# Substitutions in a nanobody against a Microbacteriaceae NUDIX hydrolase

The target is a NUDIX hydrolase from Microbacteriaceae: MRPDETLVQVTKNAPWLPAGGRAEAFRGGIPPHPMSMVRLLLVRGDEAFCVPRPESGRLDLPTRITGEDDPTGLQTVATLAHDVIGALCDLTFVGAVRNVVATGTADYAWPTPEAHFGLWTTAADPAIEGEWLTIAGEASSLREKHWYPIVAGVGAG

The starting binder is a nanobody (VHH): EVQVVESGGGLVQPGGSLRLSCAASGFSLGTPGRIMGWYRQAPGNQHERVALIASDGASQFPDSVKGRFTISRDNAKNTGYLQMNSLKSEDTAVYYCAALEIGLVRPSYWGQGTQVTVSS

A model of the two together, with the target as the first chain:
Amino acid sequence: MRPDETLVQVTKNAPWLPAGGRAEAFRGGIPPHPMSMVRLLLVRGDEAFCVPRPESGRLDLPTRITGEDDPTGLQTVATLAHDVIGALCDLTFVGAVRNVVATGTADYAWPTPEAHFGLWTTAADPAIEGEWLTIAGEASSLREKHWYPIVAGVGAG
Amino acid sequence: EVQVVESGGGLVQPGGSLRLSCAASGFSLGTPGRIMGWYRQAPGNQHERVALIASDGASQFPDSVKGRFTISRDNAKNTGYLQMNSLKSEDTAVYYCAALEIGLVRPSYWGQGTQVTVSS
């Protein structure tokens, strides 16, 4: 764990990772590398803006894979935010999920030993179609998302 | 139903080149949030990711192939390509094309594999 990060959840031997892998959800710090994926958190009251995944239709935050020349994801998230909001905006890094996987397996898509999935926020409104989903509460479908611990307690109202 | 089918494997001498194809059906490579990847497995080794490409062209490679392999797509043919240059004996493996949607850690669909053998 890096000095400015606040660890909010550790899932040892996470079932979605290769054997022995762990997922660390944290808030704060600066965007770590390697950043594999960036997500945009837009909040309205206790709701988050979501878009459907292309195959499953499951709603999730707007998300984009980073390219090789953007190791902290800063360029990628700026482009993602512009596509969602239609304007330039100030982005704040909220935190990330860090996958710690010593040795990859056949079905593991991301870098080893670490891969990061970052979360940024801004006060702007979306300019694209999507759905607003409740963050808090036992019935929230967002509770299953790997990034959810980063925002747990946000939007409680 | 989503399917991916790879082709283009074969025998090549060290230093040679080979181009693998991954034909997709049941989804469009151009759809936002679609990711196609290439993985390989040599006998006695674990699988290794060798390339990913997103619908917008963003790509990722491990250090073991960086600078030697490139990945591309042709949306009109709904086909992805892995260009492998400067091949070495350690590149010998079965290569698999795979597809996943963004937000997932694992591919949802795999091809049956195509053998690449680098040998003099």

The site combines target strand residues, including Met37, Arg53 and Thr63 to Ile65, with several loops. These loops present the acidic Glu55, Glu68 and Asp107, along with nonpolar surface at Trp16, Ala109 and Trp110. The nanobody meets them with its three CDR loops and part of its framework. Numbering runs sequentially along each chain and follows no antibody scheme.

Every structure and binding outcome here is computed, and none has been measured. Each design is made from the current lead, the best design so far, and compared with it.

## 1. Gly33 to Leu and Arg106 to Lys

Changing Gly33 to Leu and Arg106 to Lys reduces predicted binding. In the starting design, Gly33 of CDR1 only grazes target Pro54. Arg106 of CDR3 hydrogen-bonds to the backbone of target Pro15 and Trp16 and forms a salt bridge with target Asp107.

Lysine keeps the charge but has fewer hydrogen-bond donors, while leucine adds bulk and restricts the backbone. Either could be responsible, and the variant cannot be placed reliably on the target. The starting design remains the current lead.

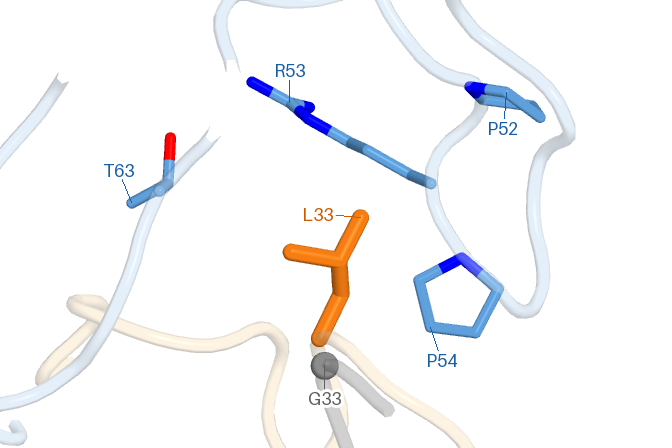
Gly33 to Leu, laid onto the earlier pose, with the old residue in gray, the new side chain in orange and target Pro52, Arg53, Pro54 and Thr63 in blue. In every panel, a dashed line is a polar contact in that particular model; only those that persist from model to model count as bonds in the text.

## 2. Leu100 to Phe

The Leu100 to Phe variant is predicted to be a weaker binder than the current lead. Leu100, in CDR3, makes only marginal contact with target Ala109 and Trp110. A larger hydrophobic side chain could in principle reach further toward them, but the variant's pose is uncertain and the contacts do not explain the loss. The lead is unchanged.

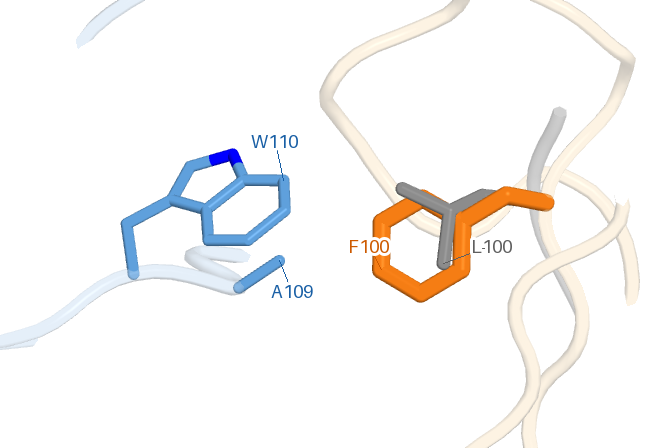
Leu100 to Phe, overlaid on the earlier pose beside target Ala109 and Trp110.

## 3. Ile35 to Val and Phe61 to Tyr

With Ile35 to Val and Phe61 to Tyr, modelled binding is impaired. Ile35 of CDR1 lies just within reach of target Ile65 and Trp110. Phe61 of CDR2 rests against target Glu68 and hydrogen-bonds to it through its own backbone.

Valine shortens an already distant side chain, and tyrosine adds a hydroxyl that needs water or a polar partner. The two effects cannot be separated, and neither substitution is kept.

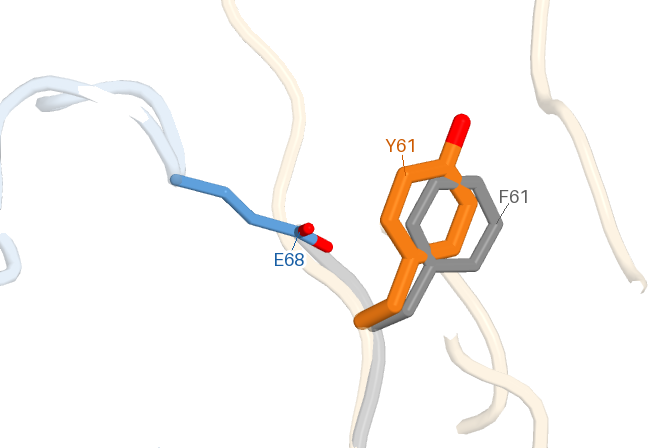
Phe61 to Tyr beside target Glu68.

## 4. Arg106 to Phe

Changing Arg106 to Phe greatly boosts predicted binding. This CDR3 position gives up its salt bridge with target Asp107 and its hydrogen bonds to the backbone of target Pro15 and Trp16. The new ring lies against target Pro18, Asp107 and Tyr108. Proline and tyrosine are good partners for an aromatic ring, so burying this surface may be worth more than polar bonds that compete with water.

Other contacts shift too. Binder Tyr39 trades its contact with target Ala109 for a hydrogen bond to the backbone of target Asp107. Binder Arg34 now packs against target Pro54, and binder Ile35 against target Trp110, while binder His47 and Pro107 lose their packing with target Ala106 and Asp107, respectively. This design becomes the current lead, and Phe106 is carried forward.

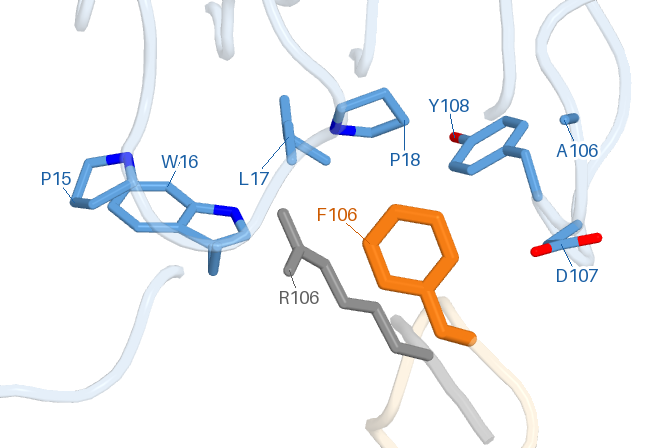
Arg106 to Phe among target Pro15 to Pro18 and Ala106 to Tyr108.

## 5. Gly103 to Tyr

The Gly103 to Tyr variant is expected to bind far more weakly than the current lead. Gly103 sits in CDR3, brushing target Met37 and Arg53, between binder residues that both engage the target. The loop may need glycine's backbone freedom here, or may lack room for a ring, though there is no dependable model of the complex to check. Glycine stays.

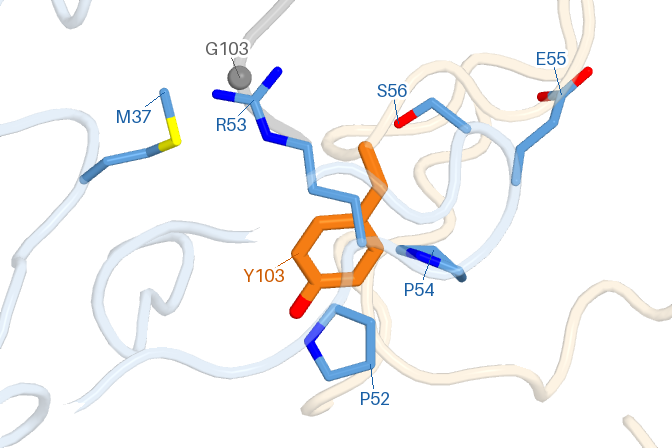
Gly103 to Tyr, superimposed on the earlier pose near target Met37 and Pro52 to Ser56.

## 6. Arg34 to Phe

Under Arg34 to Phe, computed binding is severely impaired. Arg34 of CDR1 lies along target Pro54 and Glu55 and forms a salt bridge with the glutamate. Phenylalanine cannot pair with that charge, and in this background it apparently gains too little in return. Its own contacts are uncertain, and the design is set aside.

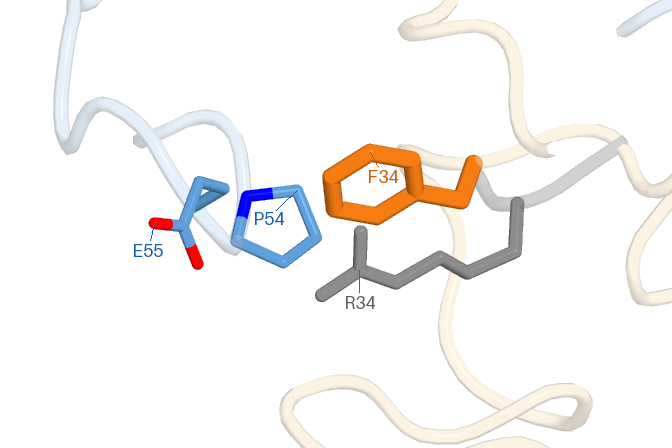
Arg34 to Phe next to target Pro54 and Glu55.

## 7. Phe61 to Tyr and Leu100 to Val

Together, Phe61 to Tyr and Leu100 to Val sharply reduce predicted binding. In the current lead, Phe61 sits against target Glu68, and Leu100 scarcely reaches target Ala109. Valine is shorter and branches closer to the backbone, so it may leave a gap at the base of CDR3. Tyr61 also appears in the weaker design 3, but neither design isolates it. Both substitutions are dropped.

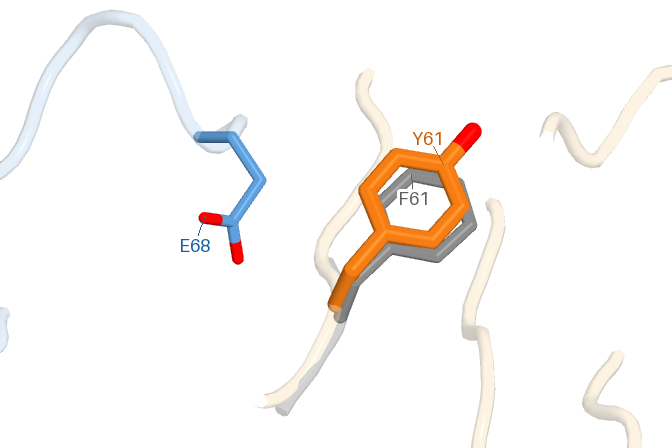
Phe61 to Tyr, laid onto the earlier pose with target Glu68.

## 8. Phe61 to Tyr and Val105 to Pro

The variant with Phe61 to Tyr and Val105 to Pro is modelled as a much weaker binder than the current lead. Val105 of CDR3 nestles against target Tyr108 and Trp110, and its backbone hydrogen-bonds to that of target Ala109. Proline has no amide hydrogen and constrains the chain, so it could disrupt this pairing. The tyrosine near target Glu68 may also contribute, and neither is retained.

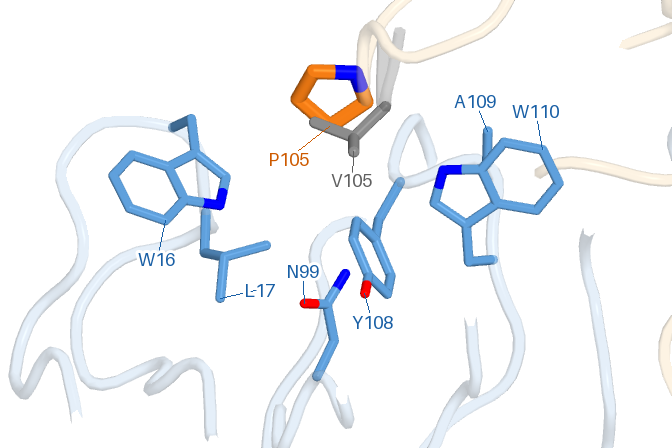
Val105 to Pro with target Trp16, Leu17, Tyr108, Ala109 and Trp110.

## 9. Arg34 to Asn and Ala54 to Val

With Arg34 to Asn and Ala54 to Val, predicted binding is greatly impaired. Asparagine is short and neutral, so it cannot reproduce the salt bridge to target Glu55. Ala54 of CDR2 already meets target Ile65 with its methyl group, and valine might crowd that contact. The loss cannot be assigned to either substitution, and the current lead stands.

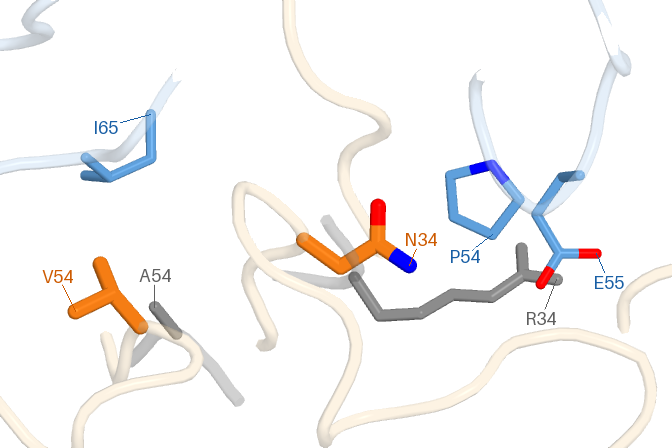
Arg34 to Asn and Ala54 to Val with target Pro54, Glu55 and Ile65.

## 10. Leu100 to Phe

Changing Leu100 to Phe, now with Phe106 present, strongly reduces computed binding. The leucine it replaces only skims target Ala109, so lost target contacts offer little explanation, and the variant has no trustworthy pose. As in design 2, the ring is unfavorable as a lone substitution, and the lead is unchanged.

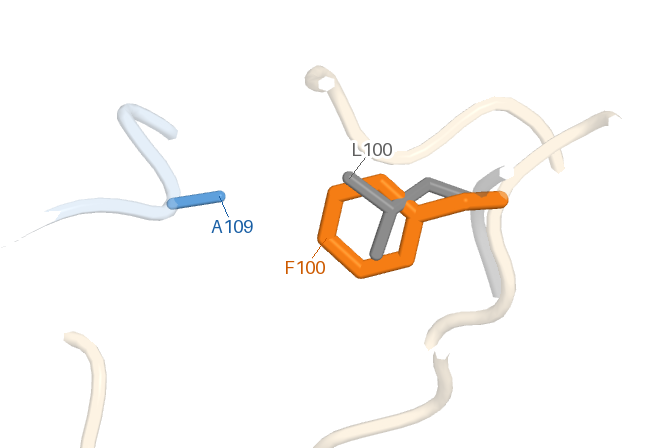
Leu100 to Phe, overlaid on the earlier pose near target Ala109.

## 11. Thr31 to Ser and Ile102 to Gln

The variant with Thr31 to Ser and Ile102 to Gln is predicted to be a far weaker binder than the current lead. Thr31 of CDR1 is peripheral, just reaching target Pro54. Ile102 of CDR3 sits against target Met37, Thr63 and Arg64 on the strands. Burying a polar amide there could be costly, which makes glutamine the likelier cause, although the pair does not establish it. Neither is kept.

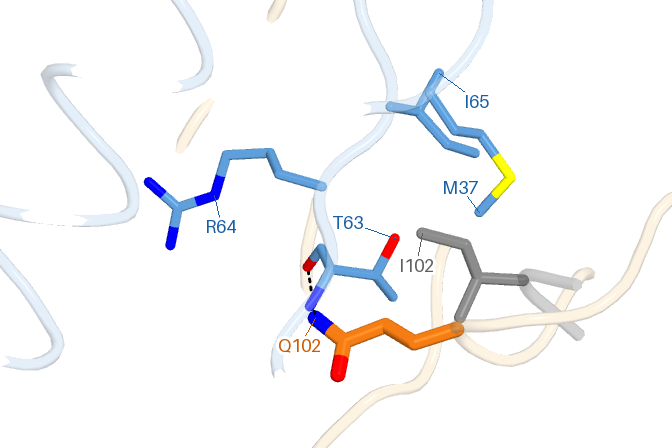
Ile102 to Gln facing target Met37, Thr63, Arg64 and Ile65.

## 12. Asp56 to Gly

Under Asp56 to Gly, modelled binding is heavily impaired. Asp56 of CDR2 has only a glancing contact with target Arg64, which hardly accounts for so large an effect. The aspartate may attract the arginine at a distance, or glycine may loosen the CDR2 turn. Aspartate stays.

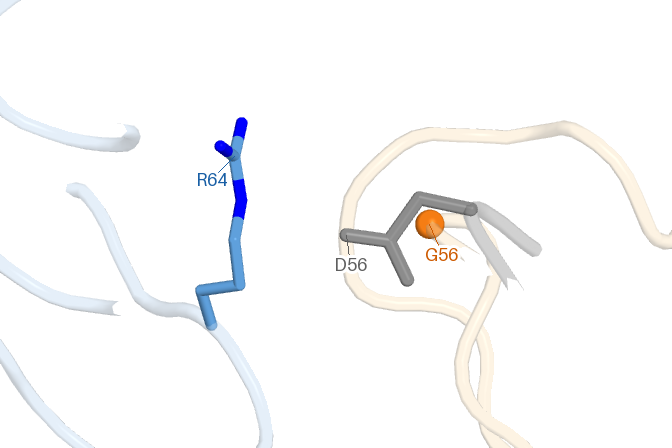
Asp56 to Gly near target Arg64.

## 13. Leu52 to Trp

Changing Leu52 to Trp greatly reduces expected binding. In the current lead, this CDR2 leucine fits against target Ala109 and Trp110. Tryptophan is also hydrophobic but much larger, so overfilling is a plausible cause, though the variant's placement is unresolved. Leucine is retained.

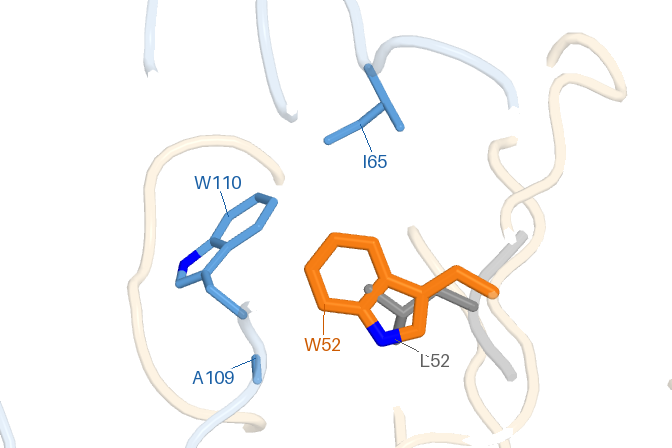
Leu52 to Trp among target Ile65, Ala109 and Trp110.

## 14. Arg34 to Tyr and Leu52 to Ile

The variant with Arg34 to Tyr and Leu52 to Ile is computed to bind much more weakly than the current lead. Tyrosine removes the positive charge beside target Glu55. Isoleucine keeps leucine's volume but moves its branch, which may spoil the fit against target Ala109 and Trp110. The result resembles design 6, but either substitution could contribute. Both are dropped.

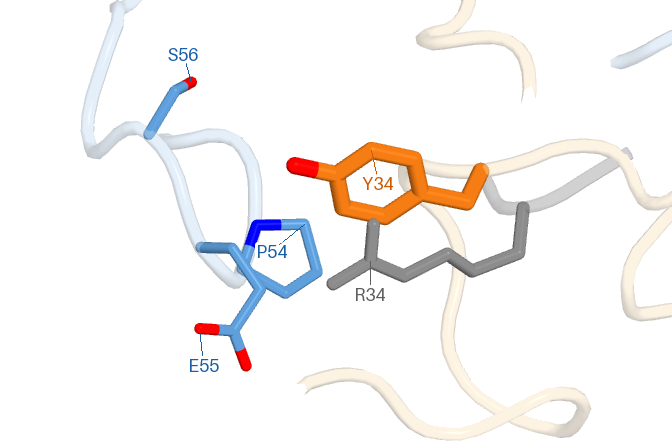
Arg34 to Tyr beside target Pro54, Glu55 and Ser56.

## 15. Ala58 to Gln and Tyr109 to His

With Ala58 to Gln and Tyr109 to His, predicted binding is severely impaired. Ala58 of CDR2 sits at the fringe of target Ile65, Thr66 and Gly67. Tyr109 of CDR3 leans on target Glu55 and hydrogen-bonds to it. Histidine may be too short to keep that bond, or glutamine may fit poorly in CDR2. The current lead stands.

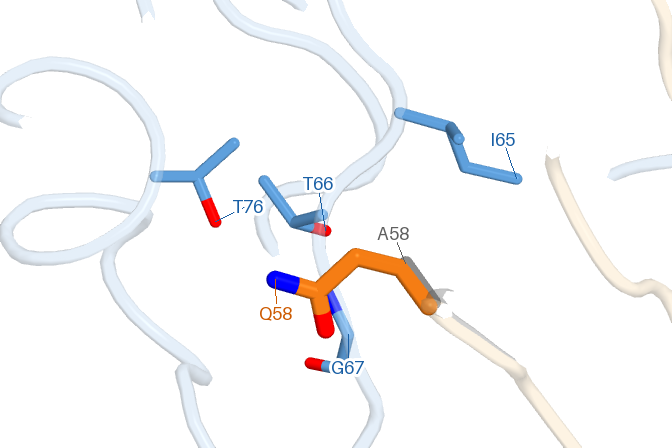
Ala58 to Gln near target Ile65, Thr66, Gly67 and Thr76.

## 16. Val105 to Pro and Phe106 to Ile

Combining Val105 to Pro with Phe106 to Ile sharply reduces modelled binding. Proline again threatens the backbone pairing with target Ala109, and isoleucine lacks the flat face that Phe106 presents to target Pro18, Asp107 and Tyr108. Both explanations are inferred from the lead's contacts, and neither is tested alone. Val105 and Phe106 stay.

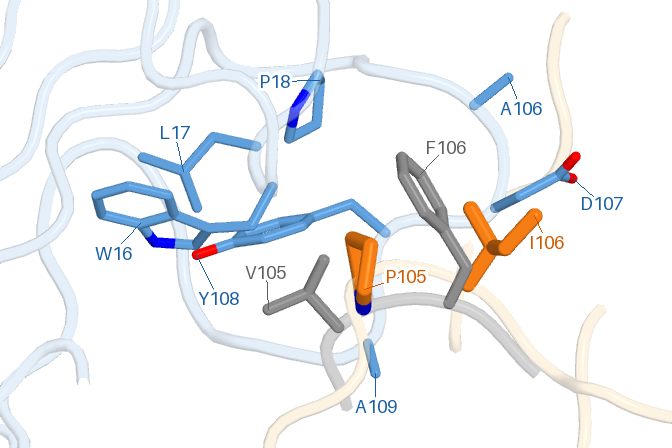
Val105 to Pro and Phe106 to Ile, superimposed on the earlier pose with target Trp16 to Pro18 and Ala106 to Ala109.

## 17. Arg34 to Phe and Leu100 to Phe

The variant with Arg34 to Phe and Leu100 to Phe is predicted to be a far stronger binder than the current lead. Phe34 loses the salt bridge but still covers target Pro54 and Glu55. Phe100 packs against target Ala109, which leucine scarcely reaches, and the backbone of binder Ile102 gains a hydrogen bond to target Arg53.

Each substitution alone is far worse on this same lead, in designs 6 and 10, so the benefit depends on the pair. The rings may jointly settle CDR1 and CDR3 into a better shape, although the target contacts do not reveal how. Both are kept.

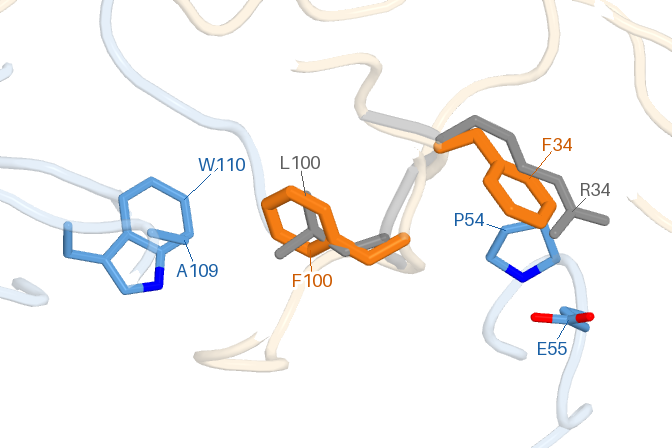
Arg34 to Phe and Leu100 to Phe with target Pro54, Glu55, Ala109 and Trp110.

## The best design and what the target favors

Design 17 ranks highest overall, with a confidently modelled interface and far better predicted binding than the start. It carries Arg34 to Phe, Leu100 to Phe and Arg106 to Phe.

Its sequence is: EVQVVESGGGLVQPGGSLRLSCAASGFSLGTPGFIMGWYRQAPGNQHERVALIASDGASQFPDSVKGRFTISRDNAKNTGYLQMNSLKSEDTAVYYCAAFEIGLVFPSYWGQGTQVTVSS

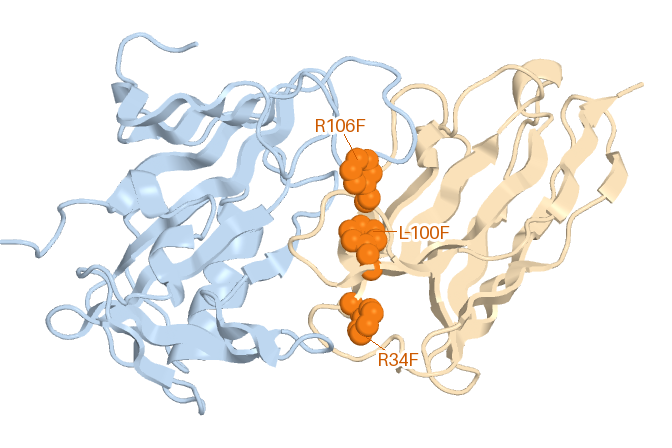
The final complex, with the target in pale blue, the binder in pale orange and the side chains that differ from the start as orange spheres.

Despite the site's acidic residues, the predictions favor aromatic packing at specific binder positions: Phe106 against target Pro18 and Tyr108, and Phe34 with Phe100, as a pair, against target Pro54, Glu55 and Ala109. They also favor keeping Leu52 against target Trp110, along with the binder's Gly103 and Asp56.

Less direct evidence, from paired substitutions, supports hydrophobic Ile102 and small Ala54 on the target's strands, Val105 beside target Trp110, Phe61 at target Glu68, and Tyr109 as a hydrogen-bond partner for target Glu55. Binder Tyr39, Arg49, Gln60 and Glu101 hydrogen-bond to the target's backbone in the model, though no design varies them.

The predictions argue against bulky rings at binder positions 52 and 103 and against introducing Phe34 or Phe100 alone. More tentatively, they disfavor Tyr61, Gln102 and Pro105.